Interviewer: The target is the ribonuclease P protein component from Endozoicomonas sp. Mp262.

Target sequence: MFDSLITTGAVNVDFVFSRKMRLCLASDFRQVFNQTEIKVSCKQLLILARRNNRQYPRLGLIVAKKHIHMATARNRTKRYIRETFRIHQDKLDSLDVVVLIRKGAKELSGTEMYQLLNCQWQRLNRYSQTAFRSDKG

Starting nanobody: EVQLQASGGGLVQPGGSLRLSCAASGITDDIAYMSWYRQAPGKQREVVATILDSGLTFYQDSVEGRFTISRDMAKNTVYLQMNSLKPEDTAVYFCNAIPYSPYDPDYWGQGTQVTVSS

A model of the two together, with the target as the first chain:
Amino acid sequence: MFDSLITTGAVNVDFVFSRKMRLCLASDFRQVFNQTEIKVSCKQLLILARRNNRQYPRLGLIVAKKHIHMATARNRTKRYIRETFRIHQDKLDSLDVVVLIRKGAKELSGTEMYQLLNCQWQRLNRYSQTAFRSDKG
Amino acid sequence: EVQLQASGGGLVQPGGSLRLSCAASGITDDIAYMSWYRQAPGKQREVVATILDSGLTFYQDSVEGRFTISRDMAKNTVYLQMNSLKPEDTAVYFCNAIPYSPYDPDYWGQGTQVTVSS
Repeated sequence: MFDSLITTGAVNVDFVFSRKMRLCLASDFRQVFNQTEIKVSCKQLLILARRNNRQYPRLGLIVAKKHIHMATARNRTKRYIRETFRIHQDKLDSLDVVVLIRKGAKELSGTEMYQLLNCQWQRLNRYSQTAFRSDKG
Repeated sequence: EVQLQASGGGLVQPGGSLRLSCAASGITDDIAYMSWYRQAPGKQREVVATILDSGLTFYQDSVEGRFTISRDMAKNTVYLQMNSLKPEDTAVYFCNAIPYSPYDPDYWGQGTQVTVSS
């Protein structure tokens, strides 16, 4: 069960999203909270990230029922997050990332959510370049 | 100006309990989550417990089942109920608040000392 240890949403079977790229354990989520190095935020979501010691990125999702009541809407939201993560993964190759969905997300159309997520992944990439490739220009 | 004030620390014997409070003032933006951290002498600061605005909570393995984080939304106050305290829980405890706004810094409070000794 890829991200079900902490989430309240329904299980989403997403075969395009590699199993190794999933934050599955509560301890994985706690490490991102404990040692957050990058925060990217907007009205609809918060992205927290930290470097990992792997050669690939990992993704954890928190889409709480309190913020998005309908299970189908939660599953659709998780799908958008995973799909956009997959598209941007070459720029995230050493980050453990947790996405927290806010109340404002329920008001977005699918197109709006997709565009918003792409923008936030780009922001995450820019912040990681600044944070980790500091000083030697 | 945003200020976080942690209180409720003290000296307690093993097996005892303490309740920490962290009151936030001056906050004008939504807070995504609030956390308790602790730092023991010679160790790095570590997250003990986190509570999200959704009510979802996360705990460090060593304290799960013994500590409970809670939040008074009306007062922007987070609490840490610490039961079954052990000597290894001895540390300075800090609270922080993480705003949703990307333009606001993370907010940190002054620490409060917790000492567990027989």

Designer: All structures and binding outcomes here are computed predictions, not measurements.

Interviewer: What does D30P do?

Designer: It gives a predicted loss. Asp30, in the binder's CDR1 loop, forms a salt bridge with target Arg102. Proline removes the charge and restricts the backbone, and either could explain why this candidate cannot be placed reliably on the target.

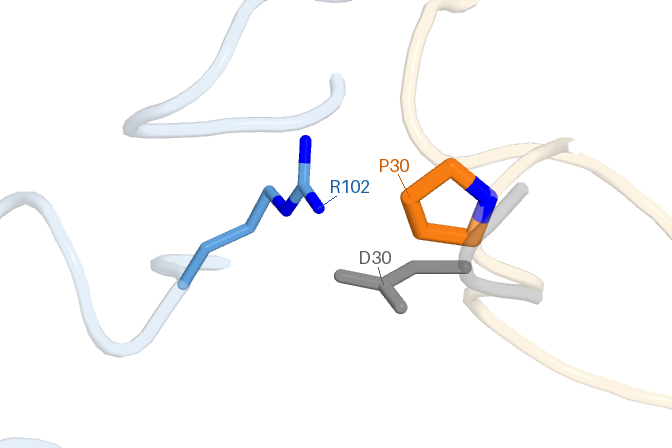
D30P beside target Arg102, with the old side chain gray, the new one orange and target residues blue. In every panel, a dashed line is a polar contact in that particular model; some don't hold up in repeat predictions, and the text doesn't count them.

Interviewer: And F58N+Y100Q?

Designer: A predicted loss, with no dependable pose. The binder's Phe58, in CDR2, lies against target Phe29, Arg30, Phe33 and Ile62, while its Tyr100, in CDR3, meets target Leu46 and Arg102. Small polar amides probably cover these largely hydrophobic surfaces poorly, though the two effects cannot be separated.

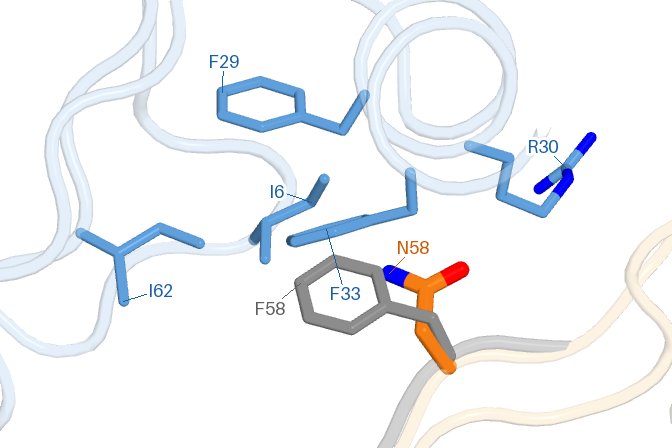
F58N overlaid on the parent's pose, among target Phe29, Arg30, Phe33 and Ile62.

Interviewer: How does L52M+S54H fare in CDR2?

Designer: The pair brings a predicted loss. Binder Leu52 nestles against target Ile62 and Leu100, and binder Ser54 only grazes target Ala64, Lys66 and His67. Flexible methionine may fit less snugly, or histidine may crowd its neighbours, but the new pose is too uncertain to tell.

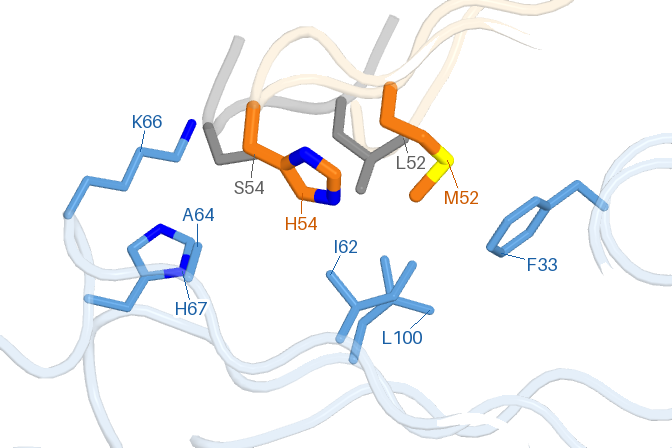
L52M+S54H with target Ile62, Ala64, Lys66, His67 and Leu100.

Interviewer: What about P99W+Y100E in CDR3?

Designer: That is a predicted loss too, and no clear binding mode emerges. Binder Pro99 hardly reaches target Lys39, and tryptophan adds considerable bulk there. Glutamate might in principle pair with target Arg102, but it gives up the ring that covers target Leu46.

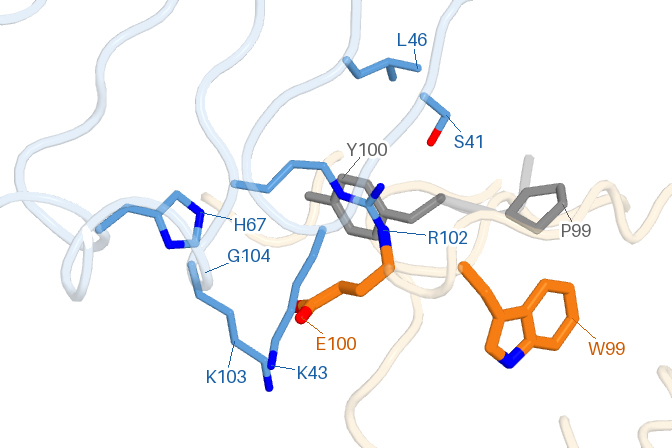
P99W+Y100E near target Ser41, Lys43, Leu46 and Arg102.

Interviewer: What happens with D106E?

Designer: It produces a predicted gain and becomes the parent, the design that further edits build on. In CDR3, Asp106 forms a salt bridge with target Lys39, whereas the longer Glu106 has no stable partner. Elsewhere, binder Tyr33 gains a hydrogen bond to the backbone of target Phe33, and binder Tyr37 rests against and hydrogen-bonds to target Asn34. Binder Tyr33 and Ile98 lose their packing with target Leu46 and Lys39, respectively. The benefit may therefore come indirectly, from the interface resettling.

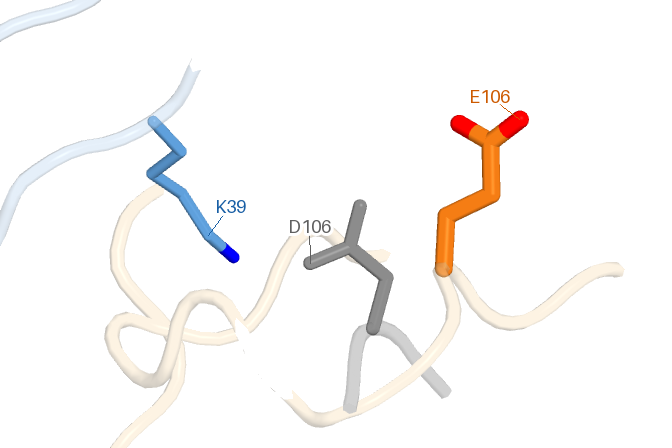
D106E beside target Lys39.

Interviewer: Where does S54D+Y100F land?

Designer: At a large predicted loss, without a trustworthy pose. Aspartate puts a charge where the binder's serine brushes target Ala64, Lys66 and His67. Phenylalanine removes the hydroxyl from the ring lying against target Leu46 and Arg102. This pair alone cannot show which matters.

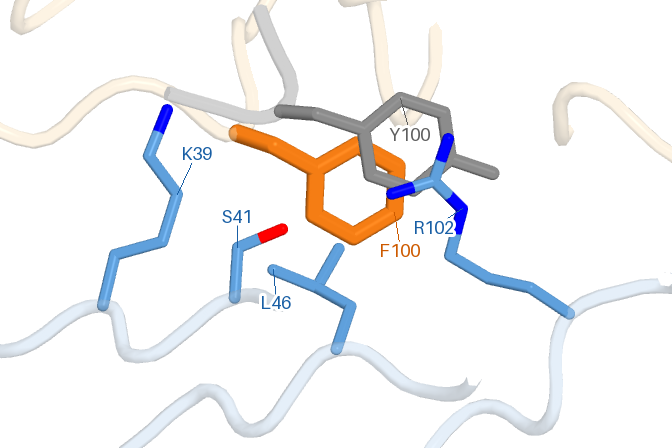
Y100F overlaid on the parent's pose, with target Lys39, Ser41, Leu46 and Arg102.

Interviewer: And Y100F by itself?

Designer: The predicted loss is again large, so this edit is enough to harm this parent. Binder Tyr100 has a backbone hydrogen bond with target Ser41 as well as its ring contacts. Phenylalanine seems able to keep much of that, yet its placement is unresolved. The contacts do not explain the result.

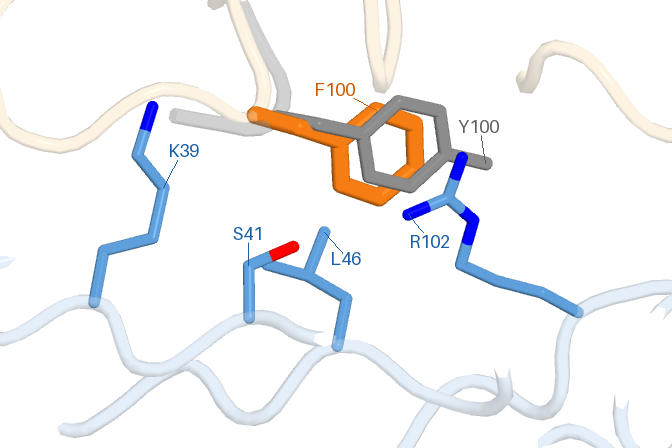
Y100F alone on the parent's pose, near target Ser41, Leu46 and Arg102.

Interviewer: What comes of D30P+Y100F?

Designer: A large predicted loss, with no settled arrangement. Binder Asp30 has no consistent target contact in this parent, so a broken salt bridge is an unlikely cause. Y100F already does badly alone, and proline fails to rescue it.

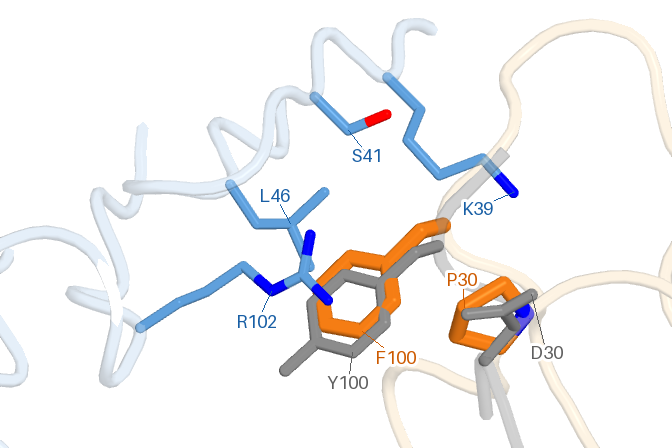
D30P+Y100F with target Lys39, Ser41, Leu46 and Arg102.

Interviewer: How about S54P+L56I?

Designer: This candidate shows a large predicted loss. Binder Leu56 leans on target Ile62, close to the lightly engaged binder Ser54. Proline and beta-branched isoleucine both limit backbone freedom and might distort CDR2, although there is no reliable pose to confirm that.

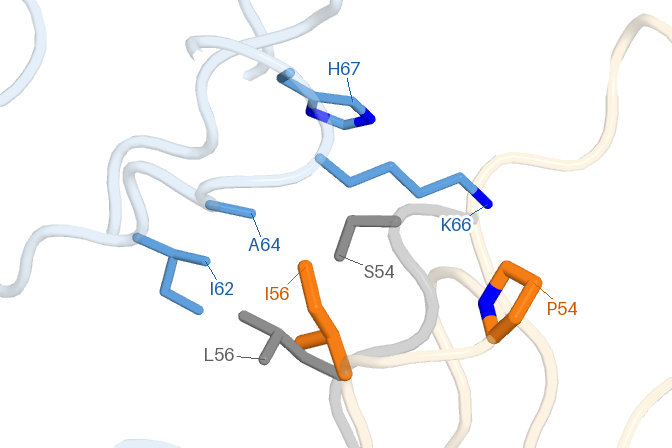
S54P+L56I on the parent's pose, beside target Ile62, Ala64, Lys66 and His67.

Interviewer: What does P99V+Y100F do?

Designer: It yields a large predicted gain, and both edits join D106E in the parent. The pose shifts. Where binder Pro99 had a backbone hydrogen bond with target Lys39, Val99 has one with target Ser41. Binder Phe100 gives up the tyrosine's bond to that serine, but now meets target Lys43, Leu45 and Ile101 as well as Leu46 and Arg102.

Binder Asp30 and Tyr33 gain packing against target Arg102 and Leu46, respectively, and binder Asp53 hydrogen-bonds to target His67. The Tyr33 hydrogen bond and Tyr37 contacts that the binder acquired with D106E disappear. Replacing proline frees a backbone NH and loosens the loop, which plausibly lets phenylalanine settle deeper. The effect of Y100F appears to depend on its neighbour, though P99V alone is untested.

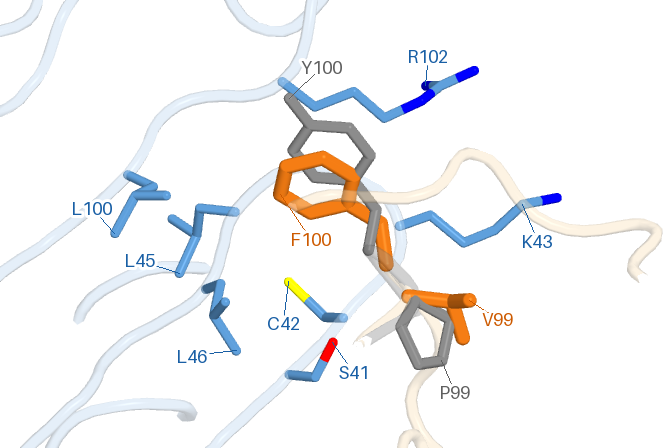
P99V+Y100F with the old binder laid onto the new pose, among target Ser41, Lys43, Leu45, Leu46 and Arg102.

Interviewer: What about D30I+Y33N in CDR1?

Designer: The result is a large predicted loss and an uncertain pose. Isoleucine cannot reproduce the salt bridge from binder Asp30 to target Arg102. Asparagine is probably too small and polar to replace binder Tyr33 across target Phe33, Leu46 and Leu48. Either edit could be responsible.

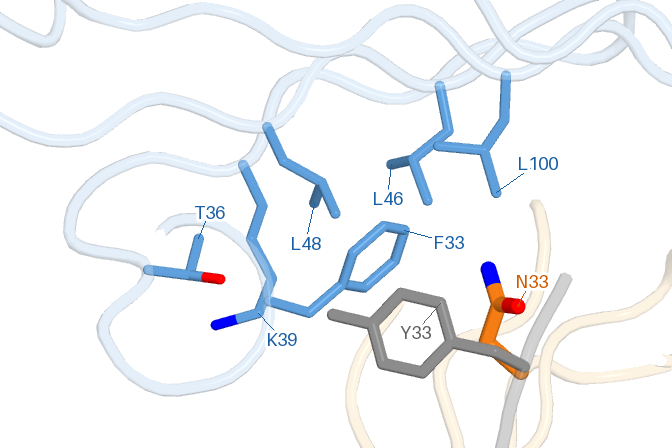
Y33N on the parent's pose, facing target Phe33, Leu46 and Leu48.

Interviewer: And V99S?

Designer: It causes a large predicted loss. The valine's backbone bond with target Ser41 goes, and serine only skims target Ser41 and Leu46. Binder Phe100 also loses target Lys43. A new backbone hydrogen bond between binder Asp53 and target Lys66, and a salt bridge between binder Glu64 and target Arg30, do not compensate. Serine has a backbone NH too, so removing proline seems insufficient. Valine's branched side chain may hold the loop in shape.

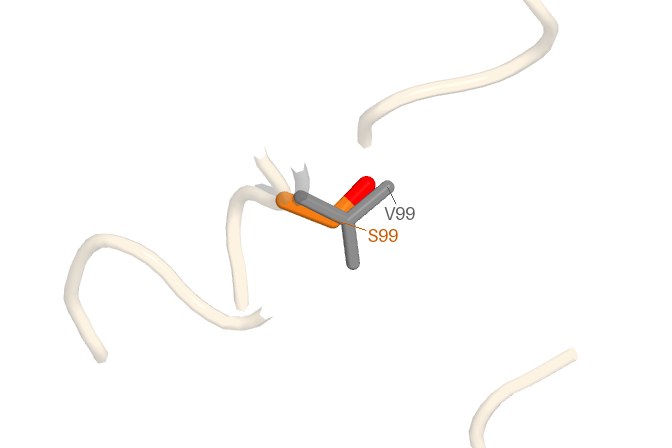
V99S, with no target residue near enough to be drawn.

Interviewer: How does A32V+P105D turn out?

Designer: As a large predicted loss, with no convincing placement. Binder Ala32, in CDR1, scarcely contacts target Leu46, while binder Pro105, in CDR3, sits against target Ser41. Valine may crowd its surroundings, or aspartate may sacrifice useful packing and rigidity.

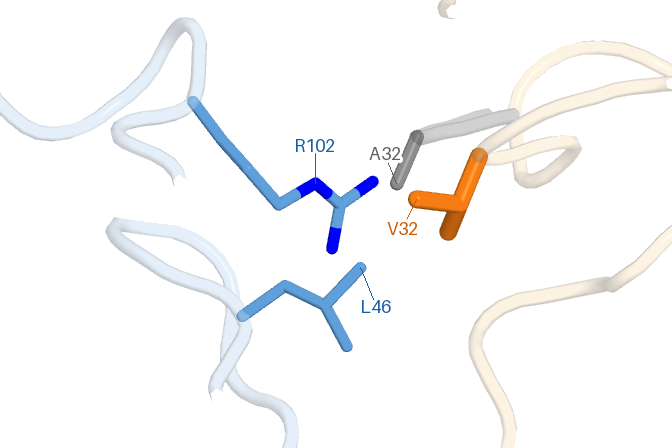
A32V near target Leu46 and Arg102.

Interviewer: What follows from D30P+A32L?

Designer: A large predicted loss. Proline removes the carboxylate that pairs with target Arg102, and leucine adds bulk near target Leu46. A light contact need not mean spare room, but with two edits and no clear pose, crowding is only a possibility.

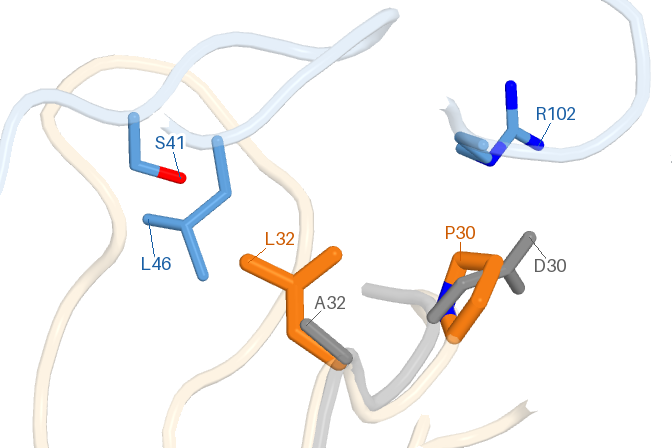
D30P+A32L on the parent's pose, with target Ser41, Leu46 and Arg102.

Interviewer: What does S54D do alone?

Designer: It comes out as a predicted loss, so the parent stays. Aspartate presses against target Ala64, which serine only grazed. Binder Asp53 gains a backbone hydrogen bond with target Lys66, and binder Glu64 pairs with target Arg30. These added contacts do not explain the outcome, though partly burying a charge without a salt bridge could be costly.

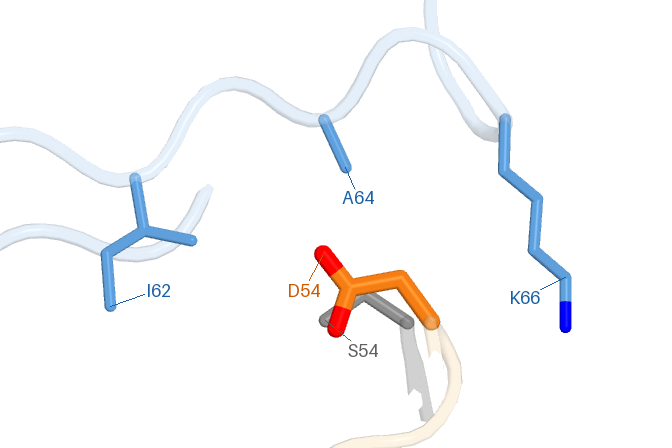
S54D beside target Ile62, Ala64 and Lys66.

Interviewer: Which design is best overall?

Designer: The one carrying P99V+Y100F+D106E, a large predicted gain over the start, with a confidently modelled interface.

Final sequence: EVQLQASGGGLVQPGGSLRLSCAASGITDDIAYMSWYRQAPGKQREVVATILDSGLTFYQDSVEGRFTISRDMAKNTVYLQMNSLKPEDTAVYFCNAIVFSPYDPEYWGQGTQVTVSS

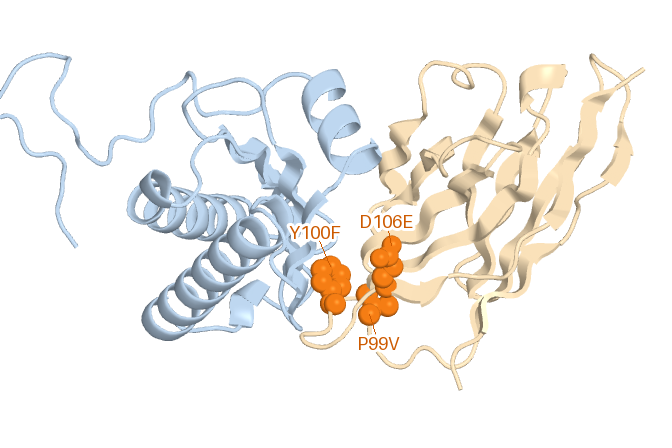
The final complex, with the target pale blue, the binder pale orange and the side chains from P99V+Y100F+D106E as orange spheres.

Interviewer: What does this target want from a binder?

Designer: The predictions favor aromatic and aliphatic side chains over its hydrophobic surface. Binder Tyr33 covers target Phe33, Leu46 and Leu48; binder Leu52 meets target Phe33, Ile62 and Leu100; and binder Phe58 lies along the target helix at Phe29, Arg30 and Phe33. In CDR3, they favor Phe100 together with Val99, with binder Val99 and Ser101 making backbone hydrogen bonds to the target strand at Ser41.

Around that core, acidic side chains suit specific partners. In the final model, binder Asp30, Asp61 and Glu106 pair with target Arg102, Arg30 and Lys39, respectively, and binder Asp53 hydrogen-bonds to target His67.

On the binder, the predictions most directly disfavor Pro30, Asp54, Ser99, and Phe100 next to Pro99. More tentatively, since those edits come in pairs, they favor keeping Ala32 small and not trading interface rings for smaller polar side chains.